Client: How can a small protein grip a site built to handle phosphate? The target is SixA, a putative phosphohistidine phosphatase from Kangiellaceae.

Target sequence: MGSKKLYIFRHGKSDWKTKYTTDYERPLADRGIEAAKNIGAHLSKIGQIPDYIVSSSAKRCSDTVNLAVVSGGWDSSIKTTRSLYLAGVEETIEVIQTLQVDAKRLMLVTHEPLCSSLVSELCMGANVKFPTASIARLDFKIKDWSEIDSDKGQLAWLLTPKSVFGK

Starting minibinder: QDILLYEILEELFEDEDPEEQVLMAKSAAKIEDLSPRARRFFKQAAEYGAKNKISARQYKAYVRYLLRKLGL

The two are predicted to dock like this:
């Protein structure tokens, strides 16, 4: 019997004050940087470090994951890809299905509305608010990530900065 | 489809500071990656927020109203 965990991590709050050339390069705000560090350390504390991470290559996502990894001391393998930048649900499920990795704990670092839409698609229409720097864990009884599909997941928890740090 | 529009809105709806919300709308109106329709939406939202001293909750309600009015 297979047991896989998918972590969906929405990037930290982005900066709307600093001039930048494209949306792809929009950076994290100071609060977003703090939240990414704090969530990263928290996941280590509760024993929930992912084995493998696939992150949108957008600056706000890549910076979020890098801050979390450093702060939490995670030993995860990391792949960044533009294919998760503003991706839809179907496209993202395909990315997971074709990864060909033997990770028990797989994390996606990505954007809204994809985060909440993935939870809904994979977990029988579950409807969650997904704040910046939040992580949802979805549990699957599958042996291989190629088996991931609609309604096969169970939402185990959603951790938000507010629920963990009061912010 | 304007996926980026809704990504920005989710961050705006999360914020509890009306000055930050108006700043988001103002900045978003200038993002070339958005459709002209989405940029016009954010421009109108920013202009309303600049003219009216309202709470974050009231601003969110206006933004949702504007989305419906414009068919977004």
């Amino acid at each position: 019997m297979g047991s896989k965990k998918l972590y969906i991590f929405r990037h930290g709050k982005s900066d709307w004050k600093t001039k930048y050339t494209t949306d792809y390069e929009r950076p994290l705000a100071d609060r977003g940087i703090e939240a990414a560090k704090n969530i990263g350390a928290h996941l280590s504390k509760i024993g929930q470090i992912p084995d493998y991470i696939v992150s949108s290559s957008a600056k706000r996502c890549s910076d979020t994951v890098n801050l979390a990894v450093v702060s939490g001391g995670w030993d995860s393998s990391i792949k960044t890809t533009r294919s998760l930048y503003l991706a839809g649900v179907e496209e993202t499920i395909e990315v997971i299905q074709t990864l060909q990795v033997d990770a028990k704990r797989l994390m996606l670092v990505t954007h809204e509305p994809l985060c909440s839409s993935l939870v809904s698609e994979l977990c029988m229409g579950a409807n969650v608010k997904f704040p910046t720097a939040s992580i949802a864990r979805l549990d699957f009884k599958i042996k291989d990530w190629s088996e991931i599909d609609s309604d096969k997941g169970q939402l185990a928890w959603l951790l938000t900065p507010k629920s963990v740090f009061g912010k | 489809q304007d996926i980026l529009l809704y990504e920005i809105l989710e961050e705006l709806f999360e914020d509890e500071d009306p000055e930050e919300q108006v700043l988001m709308a103002k900045s978003a109106a200038k993002i070339e990656d958005l459709s002209p329709r989405a940029r016009r939406f954010f421009k109108q939202a920013a202009e309303y927020g600049a003219k009216n001293k309202i709470s974050a909750r009231q601003y969110k309600a206006y933004v949702r109203y504007l989305l419906r009015k414009l068919g977004l």

Consultant: It has to reconcile charged and greasy surfaces. Target Arg10, Arg26, Arg60 and two histidines lie near acidic Asp23 and Glu112, while Trp16, Leu86 and Pro113 offer nonpolar contact. The binder meets them mainly with its first two helices. All structures here are computed, and each substitution's effect is deduced from how a model rates the interface, without any measurement.

Client: What happens when the binder changes glutamate 7 to aspartate and aspartate 15 to glutamate?

Consultant: It is predicted to bind better. The shorter Asp7 gives up hydrogen bonds to target His11 and His111, keeps the salt bridge to Arg60 and now rests against Leu86. Binder Glu15 retains the bridge to target Lys13. The contacts don't reveal which substitution helps, but both stay in the best design so far.

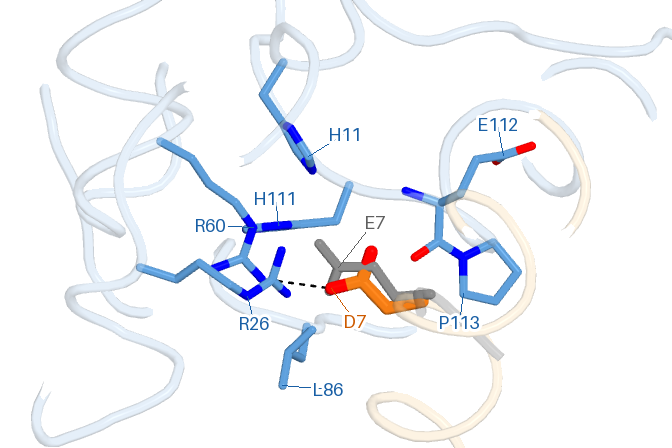
Glutamate 7 to aspartate near target His11, Arg60 and Leu86, with the old side chain gray, the new one orange and target residues blue. The close-ups each come from a single predicted structure, whose polar contacts are dashed; the text counts only contacts that most of the models share.

Client: And glutamate 11 to aspartate with glutamate 20 to leucine?

Consultant: Predicted binding is much weaker. Binder Asp11 keeps several polar contacts and adds target Arg10, but loses the hydrogen bond to Ser14's backbone and its packing against Trp16 and Thr132. Leu20 cannot form the salt bridge to target Lys17. Both reach and charge may matter.

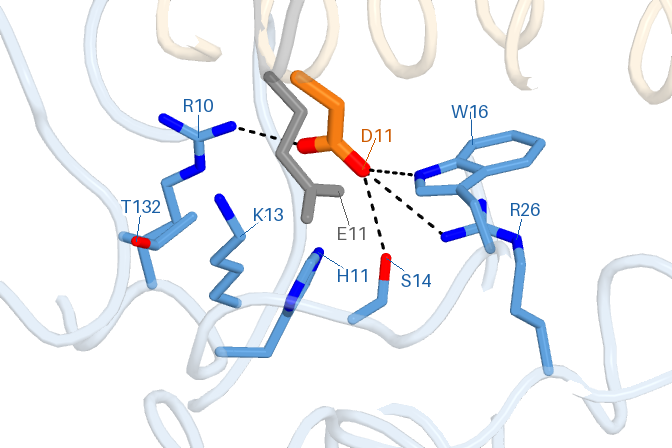
Glutamate 11 to aspartate among target Arg10, Ser14, Trp16 and Arg26.

Client: How about isoleucine 3 to leucine, aspartate 7 to glutamate, leucine 23 to isoleucine and arginine 40 to glutamate?

Consultant: The calculation disfavors them. Binder Glu7 recovers the target's histidines, but Glu14 loses some contact with target Thr132. Binder positions 3 and 23 keep their partners, and 40 has no lasting one. Restoring hydrogen bonds is evidently no guarantee of improvement.

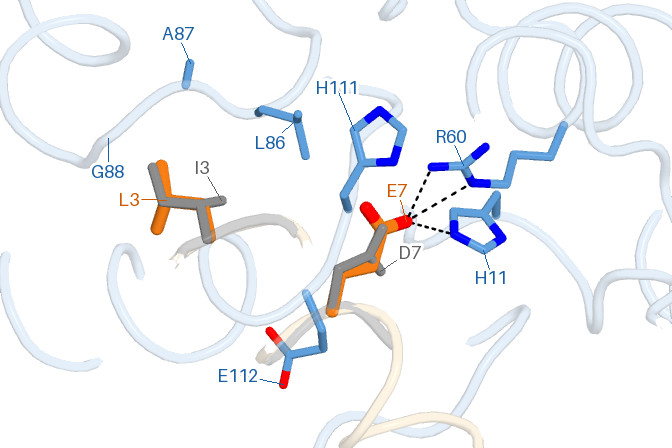
Aspartate 7 to glutamate and isoleucine 3 to leucine near target His11, Arg60 and Leu86.

Client: What about isoleucine 3 to tryptophan, tyrosine 6 to tryptophan, aspartate 7 to phenylalanine and glutamate 20 to tyrosine?

Consultant: The modelled interface deteriorates sharply, leaving no reliable placement of the binder. The acids that paired with target Arg60 and Lys17 are gone, and the large rings may crowd the site.

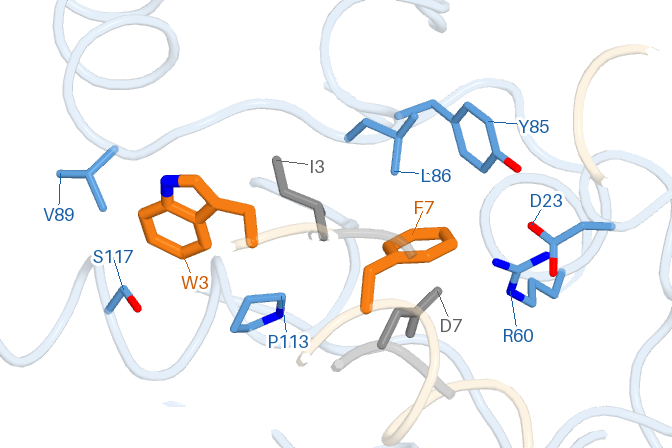
Aspartate 7 to phenylalanine and isoleucine 3 to tryptophan near target Arg60, Leu86 and Pro113.

Client: Leucine 4 to tyrosine, with tyrosine 6 to leucine?

Consultant: That design is predicted to bind worse. Binder Tyr4 adds contact with target Tyr85, and Leu6 still meets Pro113. Binder Glu14 again loosens from target Thr132, which may outweigh the added packing.

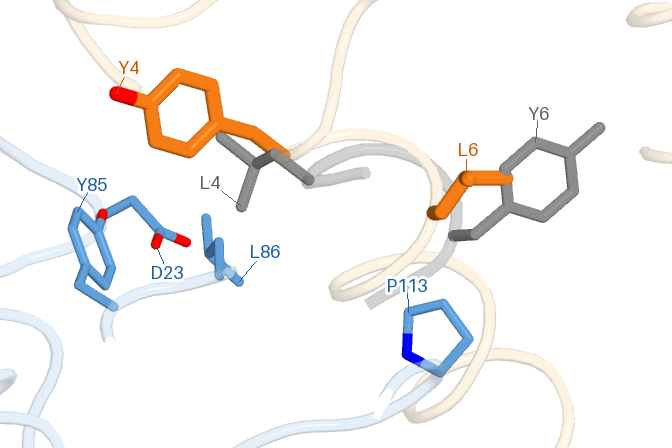
Leucine 4 to tyrosine and tyrosine 6 to leucine beside target Tyr85, Leu86 and Pro113.

Client: In the second helix, what do leucine 23 to valine and serine 27 to isoleucine do?

Consultant: They are predicted to destabilize the complex greatly, and its geometry becomes uncertain. Binder Ser27 had hydrogen-bonded to the backbone of target Trp16, which isoleucine's side chain cannot do. Valine may also fall short of target Lys17.

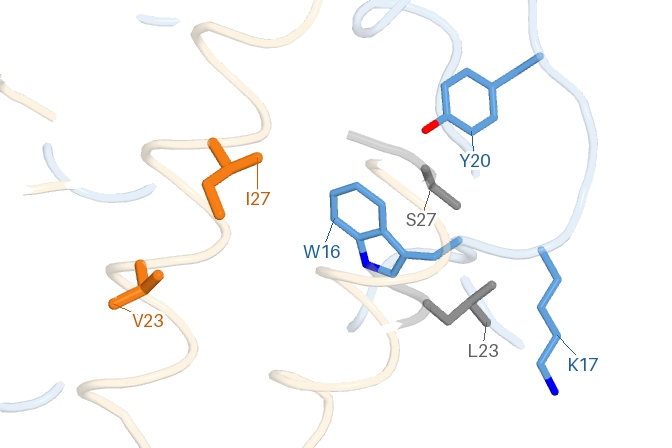
Leucine 23 to valine and serine 27 to isoleucine, overlaid on the earlier pose near target Trp16, Lys17 and Tyr20.

Client: And isoleucine 3 to tryptophan with aspartate 33 to valine?

Consultant: This pair is strongly disfavored by the calculation. Binder Trp3 contacts target Pro113 instead of Leu86, while Val33 loses the hydrogen bond to target Asp23's backbone and only grazes Tyr85. Binder Asp7 trades target Leu86 for Arg10 and His11, suggesting that the first helix sits differently.

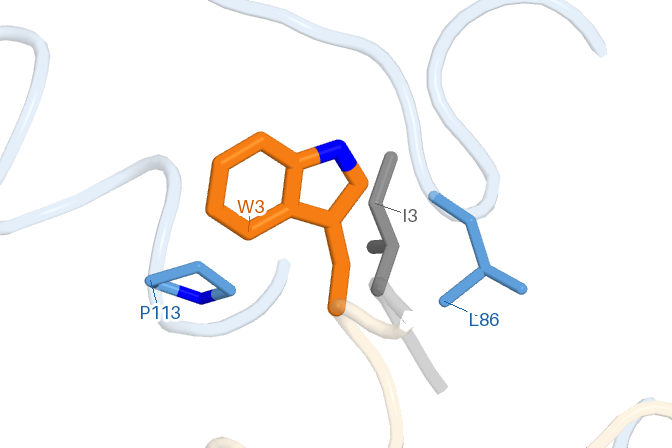
Isoleucine 3 to tryptophan beside target Leu86 and Pro113.

Client: What comes of glutamate 20 to aspartate and leucine 23 to isoleucine?

Consultant: Predicted binding is stronger, so both carry forward. Binder Asp20 still pairs with target Lys17, and Ile23 still lies against that lysine. Binder Ser27 switches its hydrogen bond from target Trp16's backbone to Tyr20. With charge and nonpolar character preserved, the gain may reflect a better seating of the second helix.

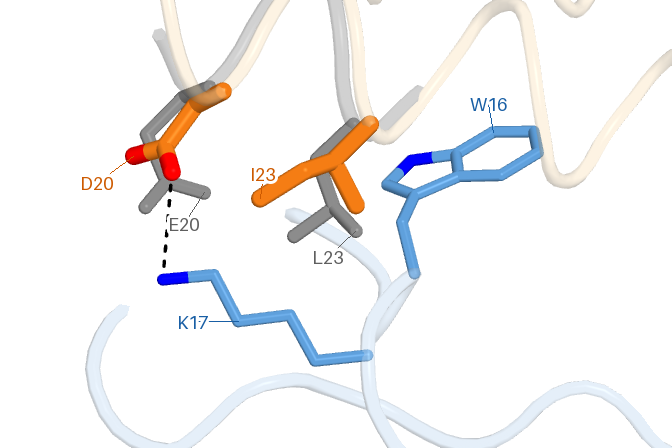
Leucine 23 to isoleucine and glutamate 20 to aspartate beside target Trp16 and Lys17.

Client: Take tyrosine 6 to serine, glutamate 10 to lysine, glutamate 14 to histidine and serine 27 to alanine.

Consultant: The binder is predicted to bind far worse, with no dependable docking arrangement. Its Glu14 had paired with target Arg10 and hydrogen-bonded to Thr132, and alanine lacks the hydroxyl that reached target Tyr20. Lys10 might complement target Glu112, but it also brings positive charge toward an arginine-rich site.

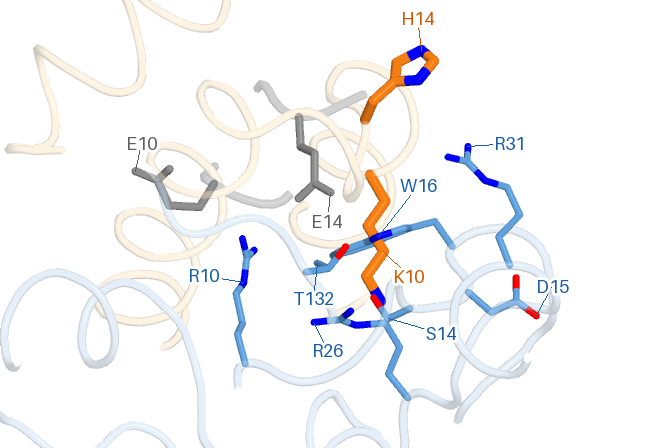
Glutamate 14 to histidine and glutamate 10 to lysine, overlaid on the earlier pose near target Arg10, Arg26 and Thr132.

Client: Serine 27 to methionine and aspartate 33 to leucine?

Consultant: The modelled interface deteriorates badly, and the binder's position is unresolved. Two small polar groups that hydrogen-bonded to target Tyr20 and the backbone of target Asp23 become nonpolar ones, probably poor replacements.

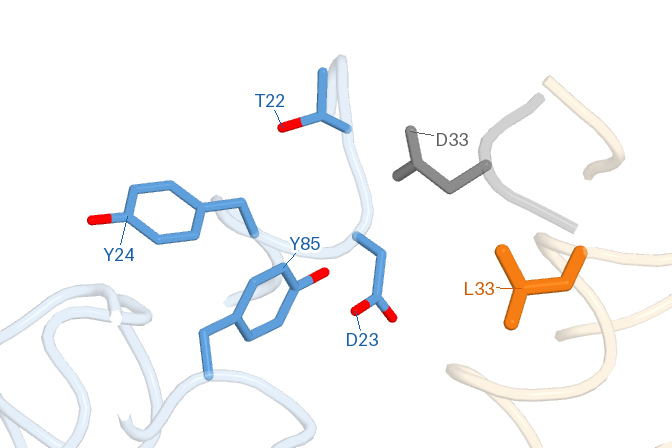
Aspartate 33 to leucine, overlaid on the earlier pose near target Thr22, Asp23 and Tyr85.

Client: What of isoleucine 8 to phenylalanine with aspartate 33 to threonine?

Consultant: Predicted binding is far weaker, and the pose is too uncertain to interpret. Binder Ile8 sat against target Trp16, where a rigid ring may not fit. Threonine may also miss the backbone hydrogen bond that binder Asp33 made.

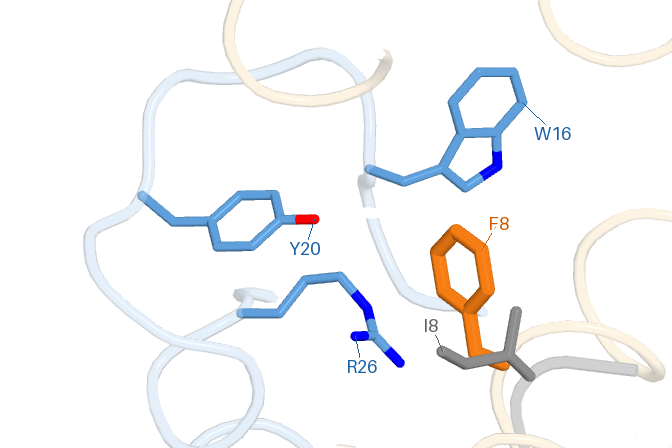
Isoleucine 8 to phenylalanine near target Trp16, Tyr20 and Arg26.

Client: And isoleucine 8 to valine with glutamate 11 to lysine?

Consultant: The calculation heavily disfavors this step and settles on no clear complex. Lysine puts a positive charge where binder Glu11 paired with target Arg26, so repulsion is plausible. Valine also offers target Trp16 less surface.

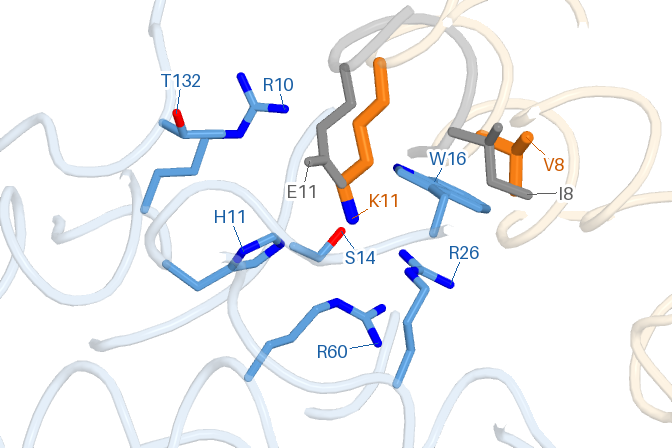
Glutamate 11 to lysine and isoleucine 8 to valine near target Ser14, Trp16 and Arg26.

Client: Consider isoleucine 3 to leucine, tyrosine 6 to aspartate, glutamate 10 to phenylalanine and aspartate 33 to glutamate.

Consultant: Together they are predicted to destabilize the complex severely, without a trustworthy pose. Binder Asp6 replaces a ring that covered target Pro113 with a charge, and Phe10 puts bulk where glutamate met target Glu112. The cause cannot be singled out.

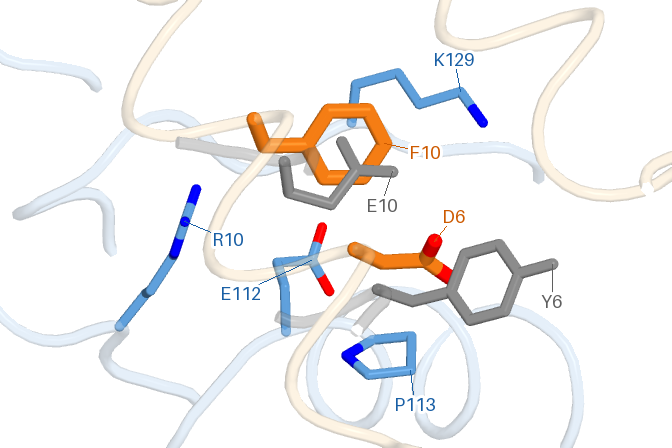
Glutamate 10 to phenylalanine and tyrosine 6 to aspartate near target Arg10, Glu112 and Pro113.

Client: How do isoleucine 3 to tyrosine, tyrosine 6 to glutamine, glutamate 10 to serine and glutamate 32 to proline fare?

Consultant: The modelled interface improves, and all four enter the best design so far. Binder Tyr3 extends from target Leu86 across Ala87, Gly88 and Pro113, while Gln6 keeps contact with Pro113. Binder Ser10 removes an acid from beside target Glu112 and hydrogen-bonds to Arg10. Pro32 merely brushes target Thr21. Broader packing and less repulsion are plausible reasons, though neither is isolated.

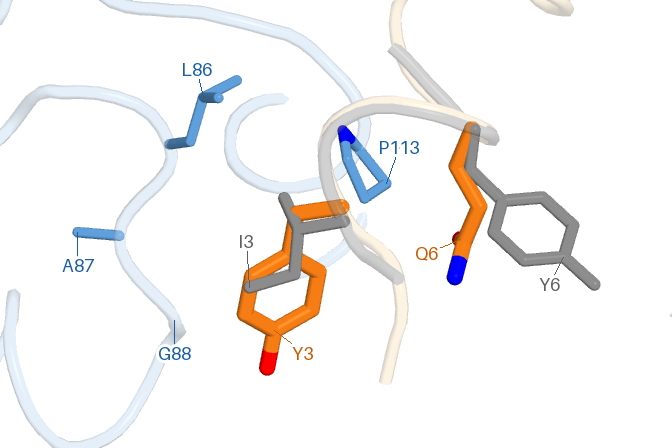
Isoleucine 3 to tyrosine and tyrosine 6 to glutamine beside target Leu86, Ala87, Gly88 and Pro113.

Client: Serine 27 to alanine with aspartate 33 to glutamate?

Consultant: That is predicted to bind much worse, with the binder's placement in doubt. Alanine cannot hydrogen-bond to target Tyr20. Binder Asp33 only skims the target by now, so contacts say little about the effect of lengthening it.

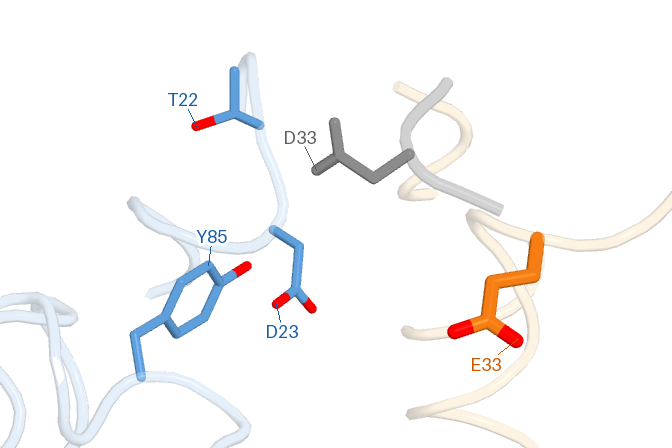
Aspartate 33 to glutamate, overlaid on the earlier pose near target Thr22, Asp23 and Tyr85.

Client: What about glutamate 14 to arginine and methionine 24 to phenylalanine?

Consultant: Predicted binding is greatly weakened, and no convincing pose emerges. Arginine reverses the charge that paired with target Arg10, and phenylalanine may fit target Trp16 less readily than flexible methionine.

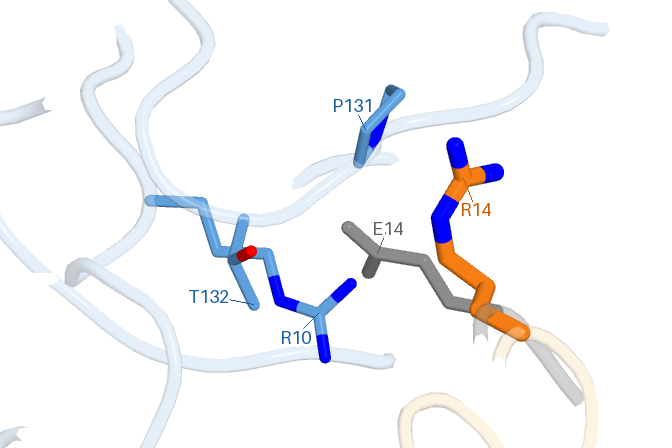
Glutamate 14 to arginine near target Arg10, Pro131 and Thr132.

Client: And tyrosine 3 to aspartate, glutamate 11 to glutamine, glutamate 14 to methionine and alanine 28 to isoleucine?

Consultant: The calculation strongly disfavors them and cannot place the binder securely. The charges facing target Arg26 and Arg10 both vanish, as does the ring over Leu86, any of which could be costly. Binder Ala28 had only lightly touched the target.

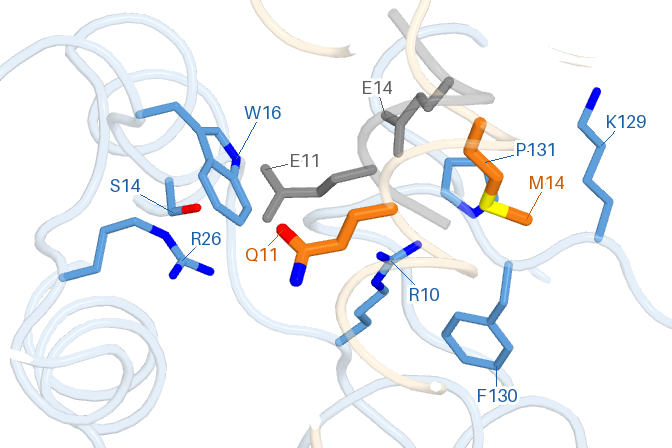
Glutamate 11 to glutamine and glutamate 14 to methionine near target Arg10, Trp16 and Arg26.

Client: Which design comes out best overall?

Consultant: The one carrying Tyr3, Gln6, Asp7, Ser10, Glu15, Asp20, Ile23 and Pro32. It is predicted to bind far better than the starting binder, with a confidently modelled interface.

Its sequence: QDYLLQDILSELFEEEDPEDQVIMAKSAAKIPDLSPRARRFFKQAAEYGAKNKISARQYKAYVRYLLRKLGL

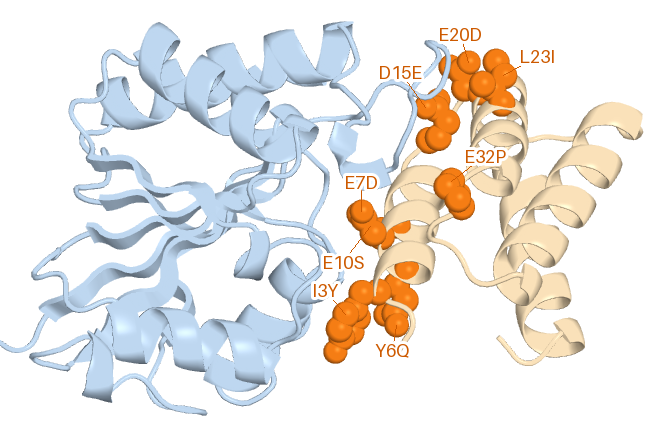
The final complex, with the target pale blue, the binder pale orange and side chains that differ from the start as orange spheres.

Client: So what does this target want from a binder?

Consultant: The predictions favor acids matched to its positive residues: binder Asp7 for target Arg60, Glu11 for Arg26, Glu14 for Arg10, Glu15 for Lys13 and Asp20 for Lys17. Binder Glu11 and Glu14 also supply hydrogen bonds, and every design replacing either fares much worse in the calculation.

Around them, the predictions favor binder Tyr3 and Leu4 on target Leu86, uncharged Gln6 on Pro113, and binder Ile8, Ile23 and Met24 around target Trp16. Small hydroxyl side chains suit binder position 10, beside target Glu112, and position 27, facing target Tyr20.

They argue against charge reversal at binder 11 or 14, tryptophan at 3, and replacing Ser27 or Asp33. Because substitutions always come in groups here, each single-position preference remains an inference.